# Editing a minibinder against Sus1

The target was the SAGA complex subunit Sus1 from Schizosaccharomyces.

Target sequence: MYDLIFSTKMTTEKIVEQLYETGDYERLANELEYKLESCGWTTQLRDYTRGIVNSDSKIDFQKLYESALQSATESIPDSVKMDLLKDIKTCVLKLANPPESANGGNKM

Starting binder sequence: QSFTEAMLALLEELDEVDEDDEEAQDEIEEKRNKLAAANGKSIETVMTAFALFRFMRSLYKKAGGSMKGLIELLRQ

Here is the predicted structure of the unmutated complex.
């Protein structure tokens, strides 16, 4: 039953909307930032952006941001990515956790 | 392309918000997240973009709130 929602291809847009609605988006994002900093991602990203700026003295913010986003996305450790996906799944399943056949929910 | 233009508009919107008003900044971040999600980005990409935004905001503030200062900060 709970797999029904997960297996029915929730879109990223619905997931994001749900996470914001429940207040989980900010919490999950803060946890992601902590893990990324702990594994050195933040330092690697800073070094990468420094390299870009040093090689293109006329770069504007848009190009810098776009270049940094590609590097940021490619450099996330698989373990951090999997932790994030597991946490998101948990949040989605909690909201979608059906009172399925839980007609006897009064038992304690 | 239109995604890039929309993201730039949100960054310009951010420039008009008081740098001490983090709640207003977070509303702009929420718009960015929803825009990315509406543009077919994976949830991993959307959450990474959020982390990058906060990283860039931190650097931008350290640099005195200007692109020129940001470039100087990143060079050394």
């Amino acid at each position: 039953m709970y797999d029904l929602i997960f297996s029915t291809k929730m879109t990223t847009e619905k997931i994001v909307e749900q996470l914001y609605e429940t207040g989980d988006y900010e919490r999950l994002a803060n946890e992601l930032e902590y893990k990324l900093e702990s594994c050195g991602w933040t330092t690697q990203l800073r070094d990468y952006t420094r390299g870009i700026v040093n090689s293109d003295s006329k770069i504007d913010f848009q190009k810098l941001y776009e270049s940094a986003l590609q590097s940021a996305t490619e450099s996330i450790p698989d373990s951090v990515k999997m932790d994030l996906l597991k946490d998101i799944k948990t949040c989605v399943l909690k909201l979608a956790n059906p009172p399925e056949s839980a007609n006897g929910g009064n038992k304690m | 392309q239109s995604f890039t233009e929309a993201m730039l508009a949100l960054l310009e919107e951010l420039d008009e918000v008081d740098e001490d008003d983090e709640e207003a900044q977070d509303e702009i971040e929420e718009k960015r997240n929803k825009l990315a999600a509406a543009n077919g980005k994976s949830i991993e990409t959307v959450m990474t973009a959020f982390a990058l935004f906060r990283f860039m905001r931190s650097l931008y503030k350290k640099a005195g709130g200007s692109m020129k200062g940001l470039i100087e900060l990143l060079r050394q």

Nothing was measured in a lab, so every structure and outcome here is a computed prediction.

Trial 1. The starting binder, serving as the template (the best design so far), received N33Y, K34Y, E44H and M56W. With these edits, the target was predicted to be held more weakly. Binder Asn33 had hydrogen-bonded to the target's Tyr20 and Tyr25, and binder Met56 had nestled against its Phe61, Leu64 and Tyr65. Large rings may have crowded either site, but the variant had no reliable placement to inspect. The template stayed.

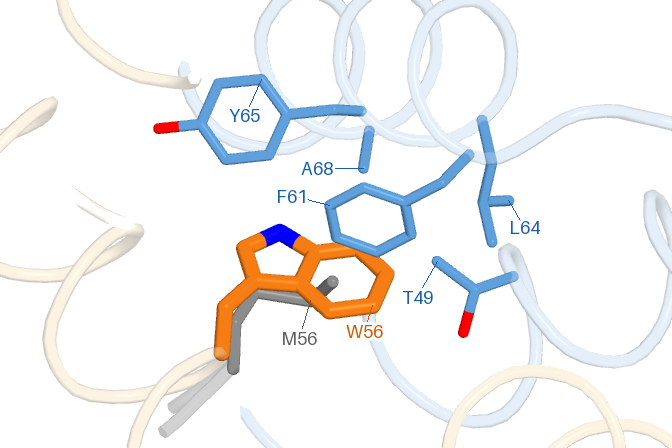
The binder's M56W edit near target Phe61, Leu64 and Tyr65, with the old side chain in gray, the new one in orange and target residues in blue. Only one of the repeated predictions is pictured each time, with dashes for its possible hydrogen bonds; the discussion ignores those that don't recur across predictions.

Trial 2. Together, D26Y and L74F decreased the binder's predicted affinity. Binder Tyr26 reached the target's Tyr20 and removed a negative charge from beside the target's Glu26. Binder Phe74 lay against target Thr49, Arg50 and Val53, but the leucine's backbone hydrogen bond to Arg50 was gone. That loss may have outweighed the added ring contacts, though the edits were not separated. Neither was kept.

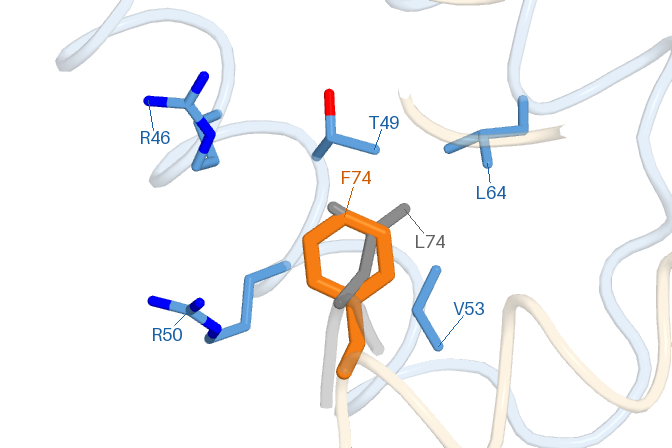
The binder's L74F edit beside target Thr49, Arg50 and Val53.

Trial 3. In the variant with D26E and L52K, the binder's modelled hold was far weaker. Binder Leu52, in the third helix, had occupied a hydrophobic pocket formed by the target's Leu45, Tyr65, Ala68 and Leu69. No dependable complex emerged, but burying a lysine's charge there was the likelier problem, since the other edit only lengthened an acidic side chain. Both were dropped.

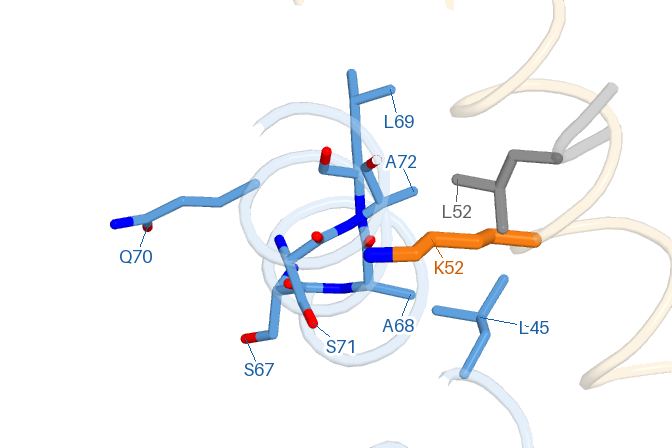
The binder's L52K edit, laid onto the earlier design's pose, near target Leu45, Ala68, Leu69 and Ala72.

Trial 4. With L52Q alone, the target was expected to be held far more weakly. The variant could not be placed with confidence, and this time binder position 52 was solely responsible. Glutamine is uncharged and close to leucine in size, so the pocket appeared to reject polarity itself. A buried amide gives up its hydrogen bonds to water and needs replacements. Leucine remained.

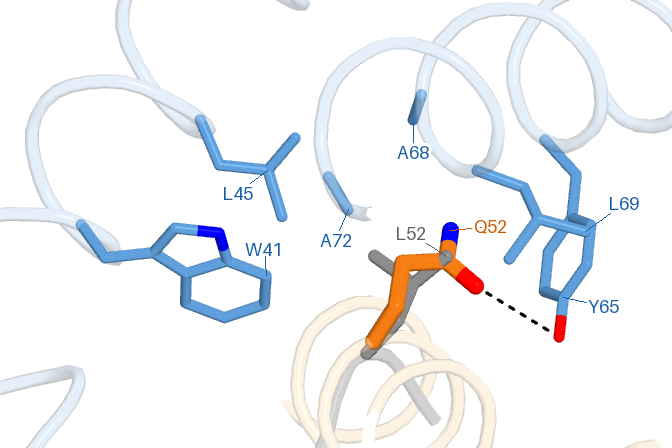
The binder's L52Q edit among target Trp41, Leu45, Tyr65, Ala68 and Leu69.

Trial 5. The combination of D26E and R54Y lowered the binder's computed affinity. Binder Arg54 had formed salt bridges with the target's Glu26 and Glu33 and a hydrogen bond with its Asn30. Tyrosine cannot supply the positive charge that suits this acidic patch, which plausibly explained the loss, although the variant's position was too uncertain to tell. The template was unchanged.

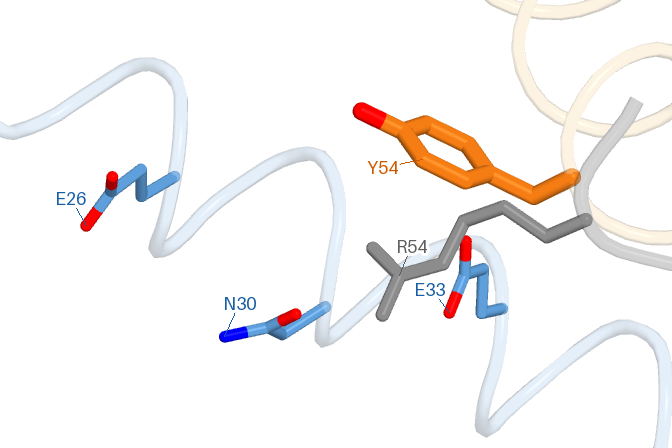
The binder's R54Y edit facing target Glu26, Asn30 and Glu33.

Trial 6. In the variant carrying L8I, E30Q, I43M and L52F, the predicted hold was far stronger. Binder Phe52 kept the leucine's pocket contacts and extended to target Ala72. Binder Ile8 settled against target Phe61, Gln62 and Tyr65, where leucine had only grazed Gln62. Binder Met43 traded target Thr12 for Val16, while binder Gln30 stayed against target Tyr20. Binder Glu44 also gained a salt bridge to target Lys81, though hydrogen bonds from binder Asn33 and Lys41 were lost. Fuller hydrophobic packing was a plausible cause, but no single edit could be credited. This became the template.

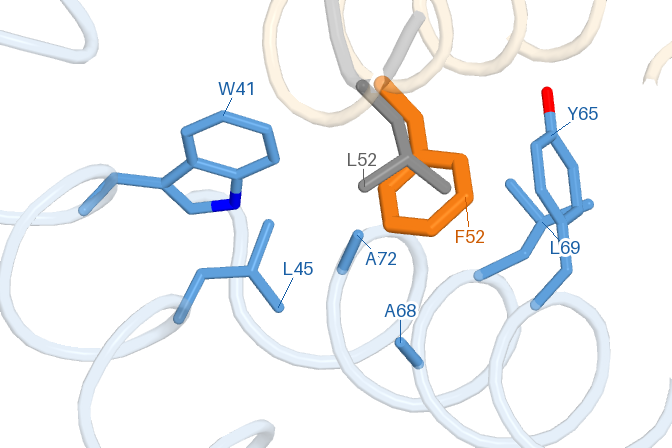
The binder's L52F edit among target Leu45, Tyr65, Ala68, Leu69 and Ala72.

Trial 7. With S42K and F52W, the target was predicted to be held far more weakly. Binder Ser42, in a loop, had only brushed target Thr12, whereas binder Phe52 had sat within the pocket. Tryptophan's double ring may have been too large for it, but without a trustworthy complex the lysine could not be cleared. Both edits were discarded.

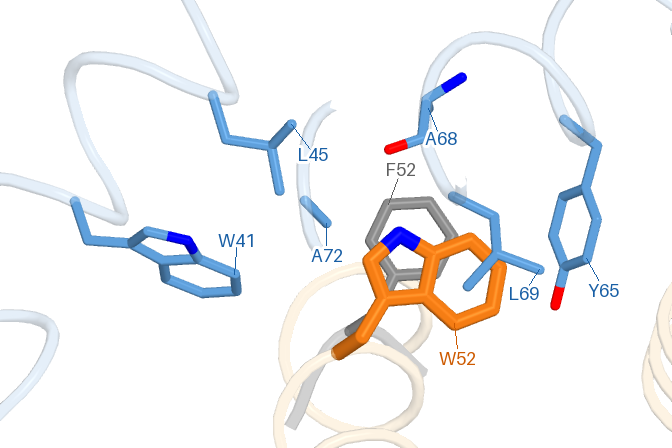
The binder's F52W edit near target Trp41, Leu45, Tyr65 and Leu69.

Trial 8. The set D26G, F50L, F55Y and L73A left the binder's predicted affinity about the same. Binder Gly26 gave up the aspartate's hydrogen bond to target Tyr20, and binder Leu50 kept target Tyr25 but lost Ala29. Binder Tyr55 still lay against target Thr42 and Leu45 and hydrogen-bonded to the backbone of Arg46. Binder position 73 made no lasting contact either way. Small gains and losses may have cancelled, and the template stayed.

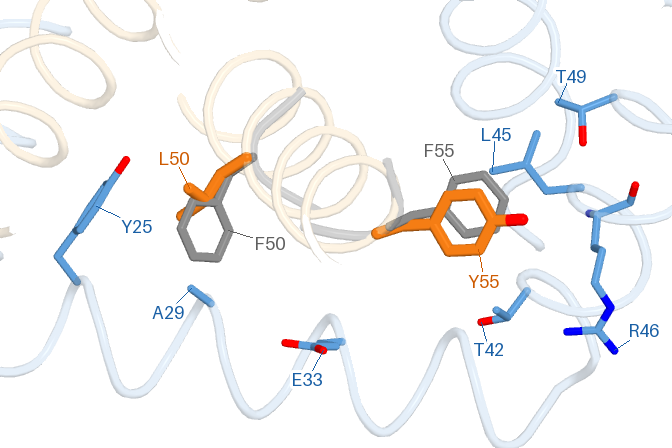
The binder's F55Y and F50L edits with target Tyr25, Ala29, Thr42, Leu45 and Arg46.

Trial 9. In the variant with L11K, E44M, M56L and I71V, the computed hold was far weaker. Binder Met44 exchanged the salt bridge to target Lys81 for nonpolar contact with Leu84 and Leu85, while binder Leu56 and Val71 both touched the target. However, the binder shifted: its first helix lost Thr4's contacts with target Gln62, Tyr65 and Glu66, and met target Val92, Ala96 and Asn97 instead. That displacement may have mattered more than any local gain. No edit was retained.

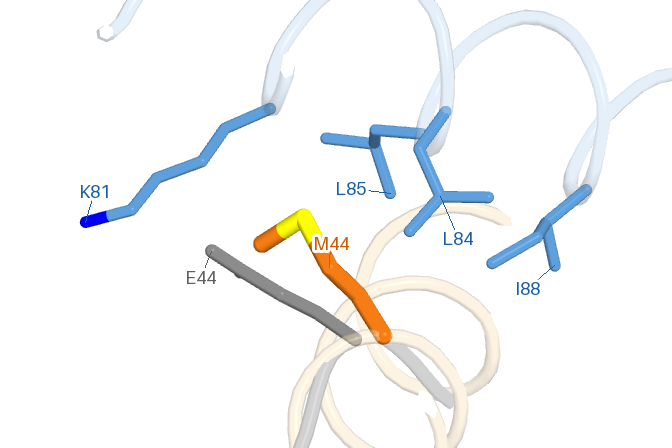
The binder's E44M edit beside target Lys81, Leu84, Leu85 and Ile88.

Trial 10. With M43L and M56F, the target was expected to be held more weakly. Binder Met43 had spanned the target's Ile15, Val16 and Ile88, but the shorter leucine reached only Ile88. Binder Phe56 added target Leu64 to the methionine's contacts, and the Glu44 salt bridge to the target disappeared. Thinner packing at binder position 43 was one possible cause. Both methionines stayed.

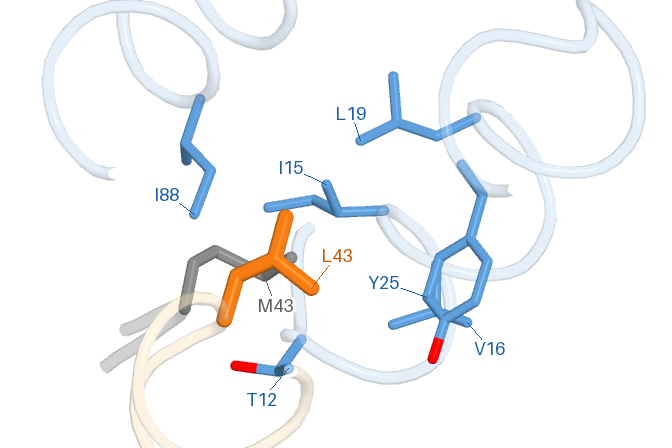
The binder's M43L edit near target Ile15, Val16 and Ile88.

Trial 11. The single edit M67Q increased the binder's predicted affinity. In the binder's fourth helix, glutamine rested against target Phe61 just as methionine had, and the salt bridge from binder Glu44 to target Lys81 was lost. These contacts did not explain the gain, though they suggested that the bridge was dispensable. The variant became the template.

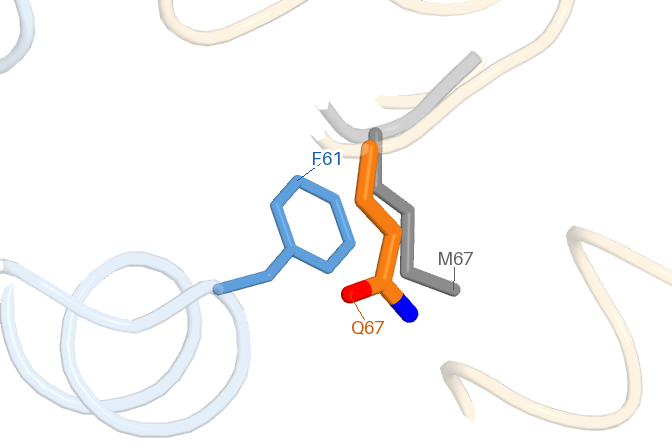
The binder's M67Q edit next to target Phe61.

Trial 12. In the variant combining F3A, E44R, M47S and the reversion Q67M, the modelled hold was far weaker. Binder Met47 had lain among the target's Tyr25, Leu28, Ala29 and Leu84, a hydrophobic hollow that a small, polar serine would leave unfilled. Binder Arg44 could also have repelled target Lys81, and the previous gain was undone. With no credible complex, these remained inferences. The template was retained.

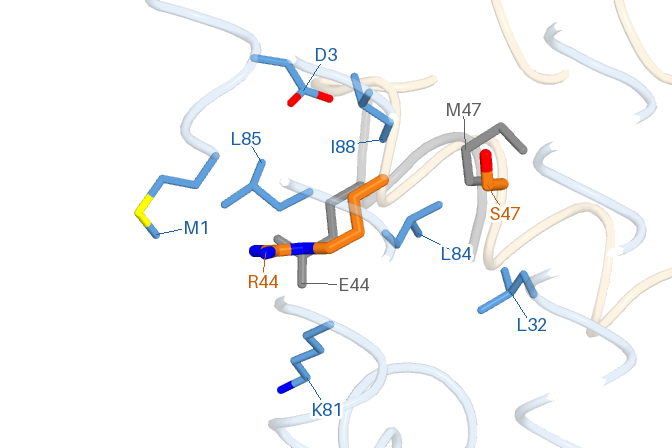
The binder's M47S and E44R edits near target Leu32, Lys81, Leu84 and Leu85.

Trial 13. With M7F, M47K, T48I and Q76A, the target was predicted to be held far more weakly. Lysine at binder position 47 has roughly methionine's length but would bring a charge into that same hollow. Binder Met7 had touched target Tyr65, and binder Thr48 had touched target Thr73 and Ile76, so added bulk there might also have hurt. The variant found no convincing placement and was set aside.

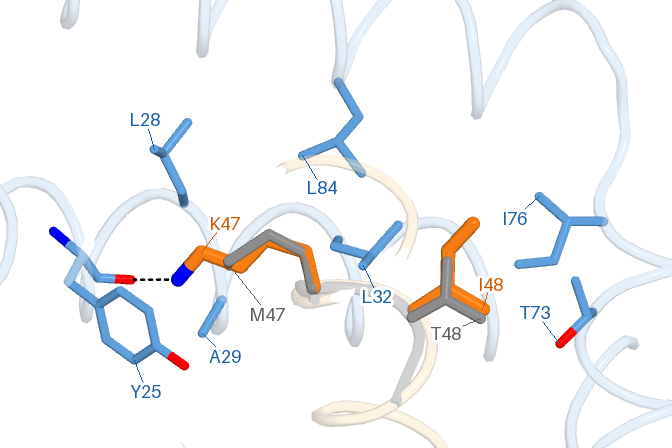
The binder's M47K and T48I edits with target Tyr25, Leu28, Thr73, Ile76 and Leu84.

Trial 14. The pair S42W and E44A sharply decreased the binder's computed affinity. Binder Trp42, for all its size, only skimmed target Thr12, and binder Ala44 touched target Leu85 instead of Lys81. Nearby, binder Asn33, Ala37 and Met43 lost contact with target Tyr25, Val16 and Ile15, respectively, although Met43 gained Leu19. The edits seemed to have unsettled packing around the binder's loop, and neither was kept.

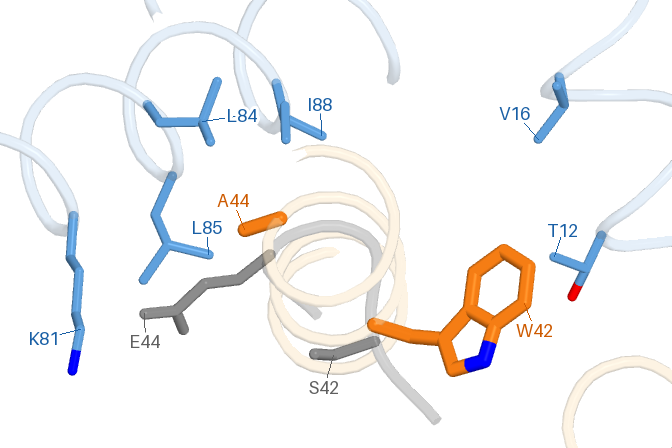
The binder's E44A and S42W edits with target Thr12, Lys81 and Leu85.

Trial 15. In the A51H variant, the binder's predicted hold was weaker. Binder Ala51 had made only glancing contact, whereas histidine pressed against the target's Ala29, Leu32, Glu33, Leu36 and Trp41 and hydrogen-bonded to the Ala29 backbone. Binder Arg54 meanwhile lost its packing against target Glu33. A polar ring probably fitted this tight, largely nonpolar spot poorly, however much it touched. Alanine stayed.

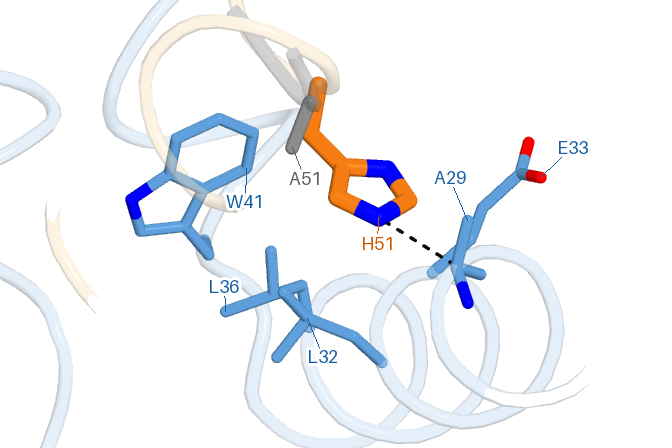
The binder's A51H edit among target Ala29, Leu32, Glu33, Leu36 and Trp41.

Trial 16. With F52W and Q67S, the target was expected to be held far more weakly. Binder Trp52 touched the same pocket residues as phenylalanine, and binder Ser67 still met target Phe61, so the contacts offered no explanation. Tryptophan's earlier showing was consistent with an overfilled pocket, but it was never tried alone, and the serine may have contributed. The template stood.

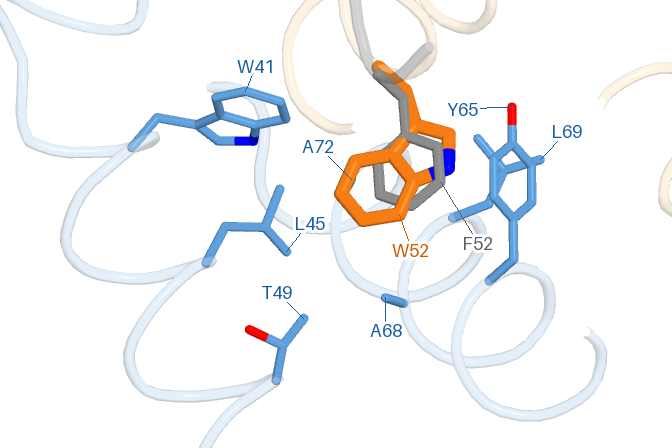
The binder's F52W edit among target Leu45, Tyr65, Ala68, Leu69 and Ala72.

Trial 17. Together, D26A and Q67T greatly reduced the binder's predicted affinity. Binder Ala26 lost the hydrogen bond to target Tyr20, while binder Thr67 stayed against target Phe61. That bond had also vanished in trial 8 without a net penalty, which cast some suspicion on the threonine, a short, branched residue less suited to helices than glutamine. The contacts did not settle it, and both edits were dropped.

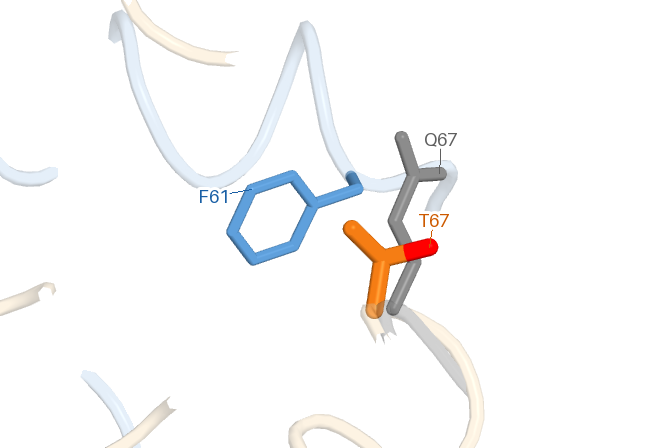
The binder's Q67T edit next to target Phe61.

Trial 18. In the variant with N33D and M47F, the binder's modelled hold was stronger. Binder Phe47 kept the methionine's contacts and reached further, to the target's Leu19 and Ile88. Binder Asp33 restored a hydrogen bond to target Tyr20, whose hydroxyl is a good partner for a carboxylate, and binder Ala37 gained a backbone hydrogen bond to target Thr12. Either a better-filled hollow or the new polar bonds could have helped. Both edits were carried forward.

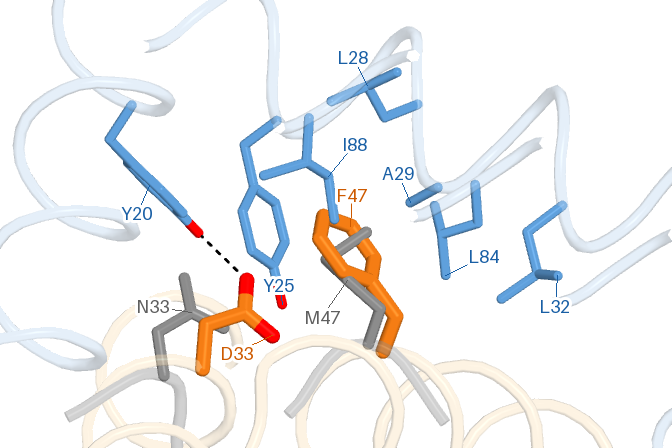
The binder's M47F and N33D edits with target Tyr20, Tyr25, Leu28, Ala29 and Leu84.

That variant was the best overall, carrying L8I, E30Q, N33D, I43M, M47F, L52F and M67Q. Its modelled interface was confident, and it was predicted to bind far more strongly than the starting binder.

Final binder sequence: QSFTEAMIALLEELDEVDEDDEEAQDEIEQKRDKLAAANGKSMETVFTAFAFFRFMRSLYKKAGGSQKGLIELLRQ

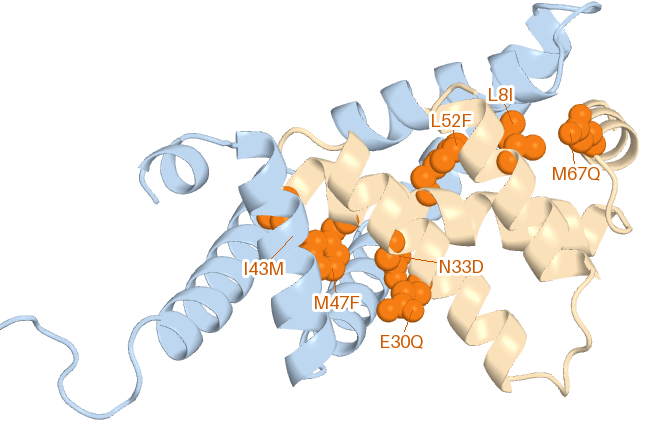
The whole final complex, with the target in pale blue, the binder in pale orange and the side chains that differ from the start as orange spheres.

For this target, the predictions favored a hydrophobic core on the binder's third helix. They favored phenylalanine at binder position 52, in the pocket around target Leu45, Tyr65 and Leu69, and at 47, among target Tyr25, Leu28 and Leu84. Methionine at 43 and 56, and isoleucine at 8 on the first helix, extended that packing. The edits among these all arrived in groups, so their individual worth remained uncertain.

Around the core, the predictions favored binder Arg54 facing target Asn30 and Glu33, binder Asp33 bonded to target Tyr20, and binder Leu74 beside target Val53. Glutamine at binder position 67, against target Phe61, was the only gain shown by a lone edit.

The clearest things to avoid were a polar side chain at binder position 52 and histidine in place of the small Ala51. Tryptophan at 52, serine or lysine at 47, and serine or threonine at 67 also appeared only in variants predicted to bind far more weakly. Extra contacts alone were no guide: the predictions favored side chains whose size and polarity matched their site.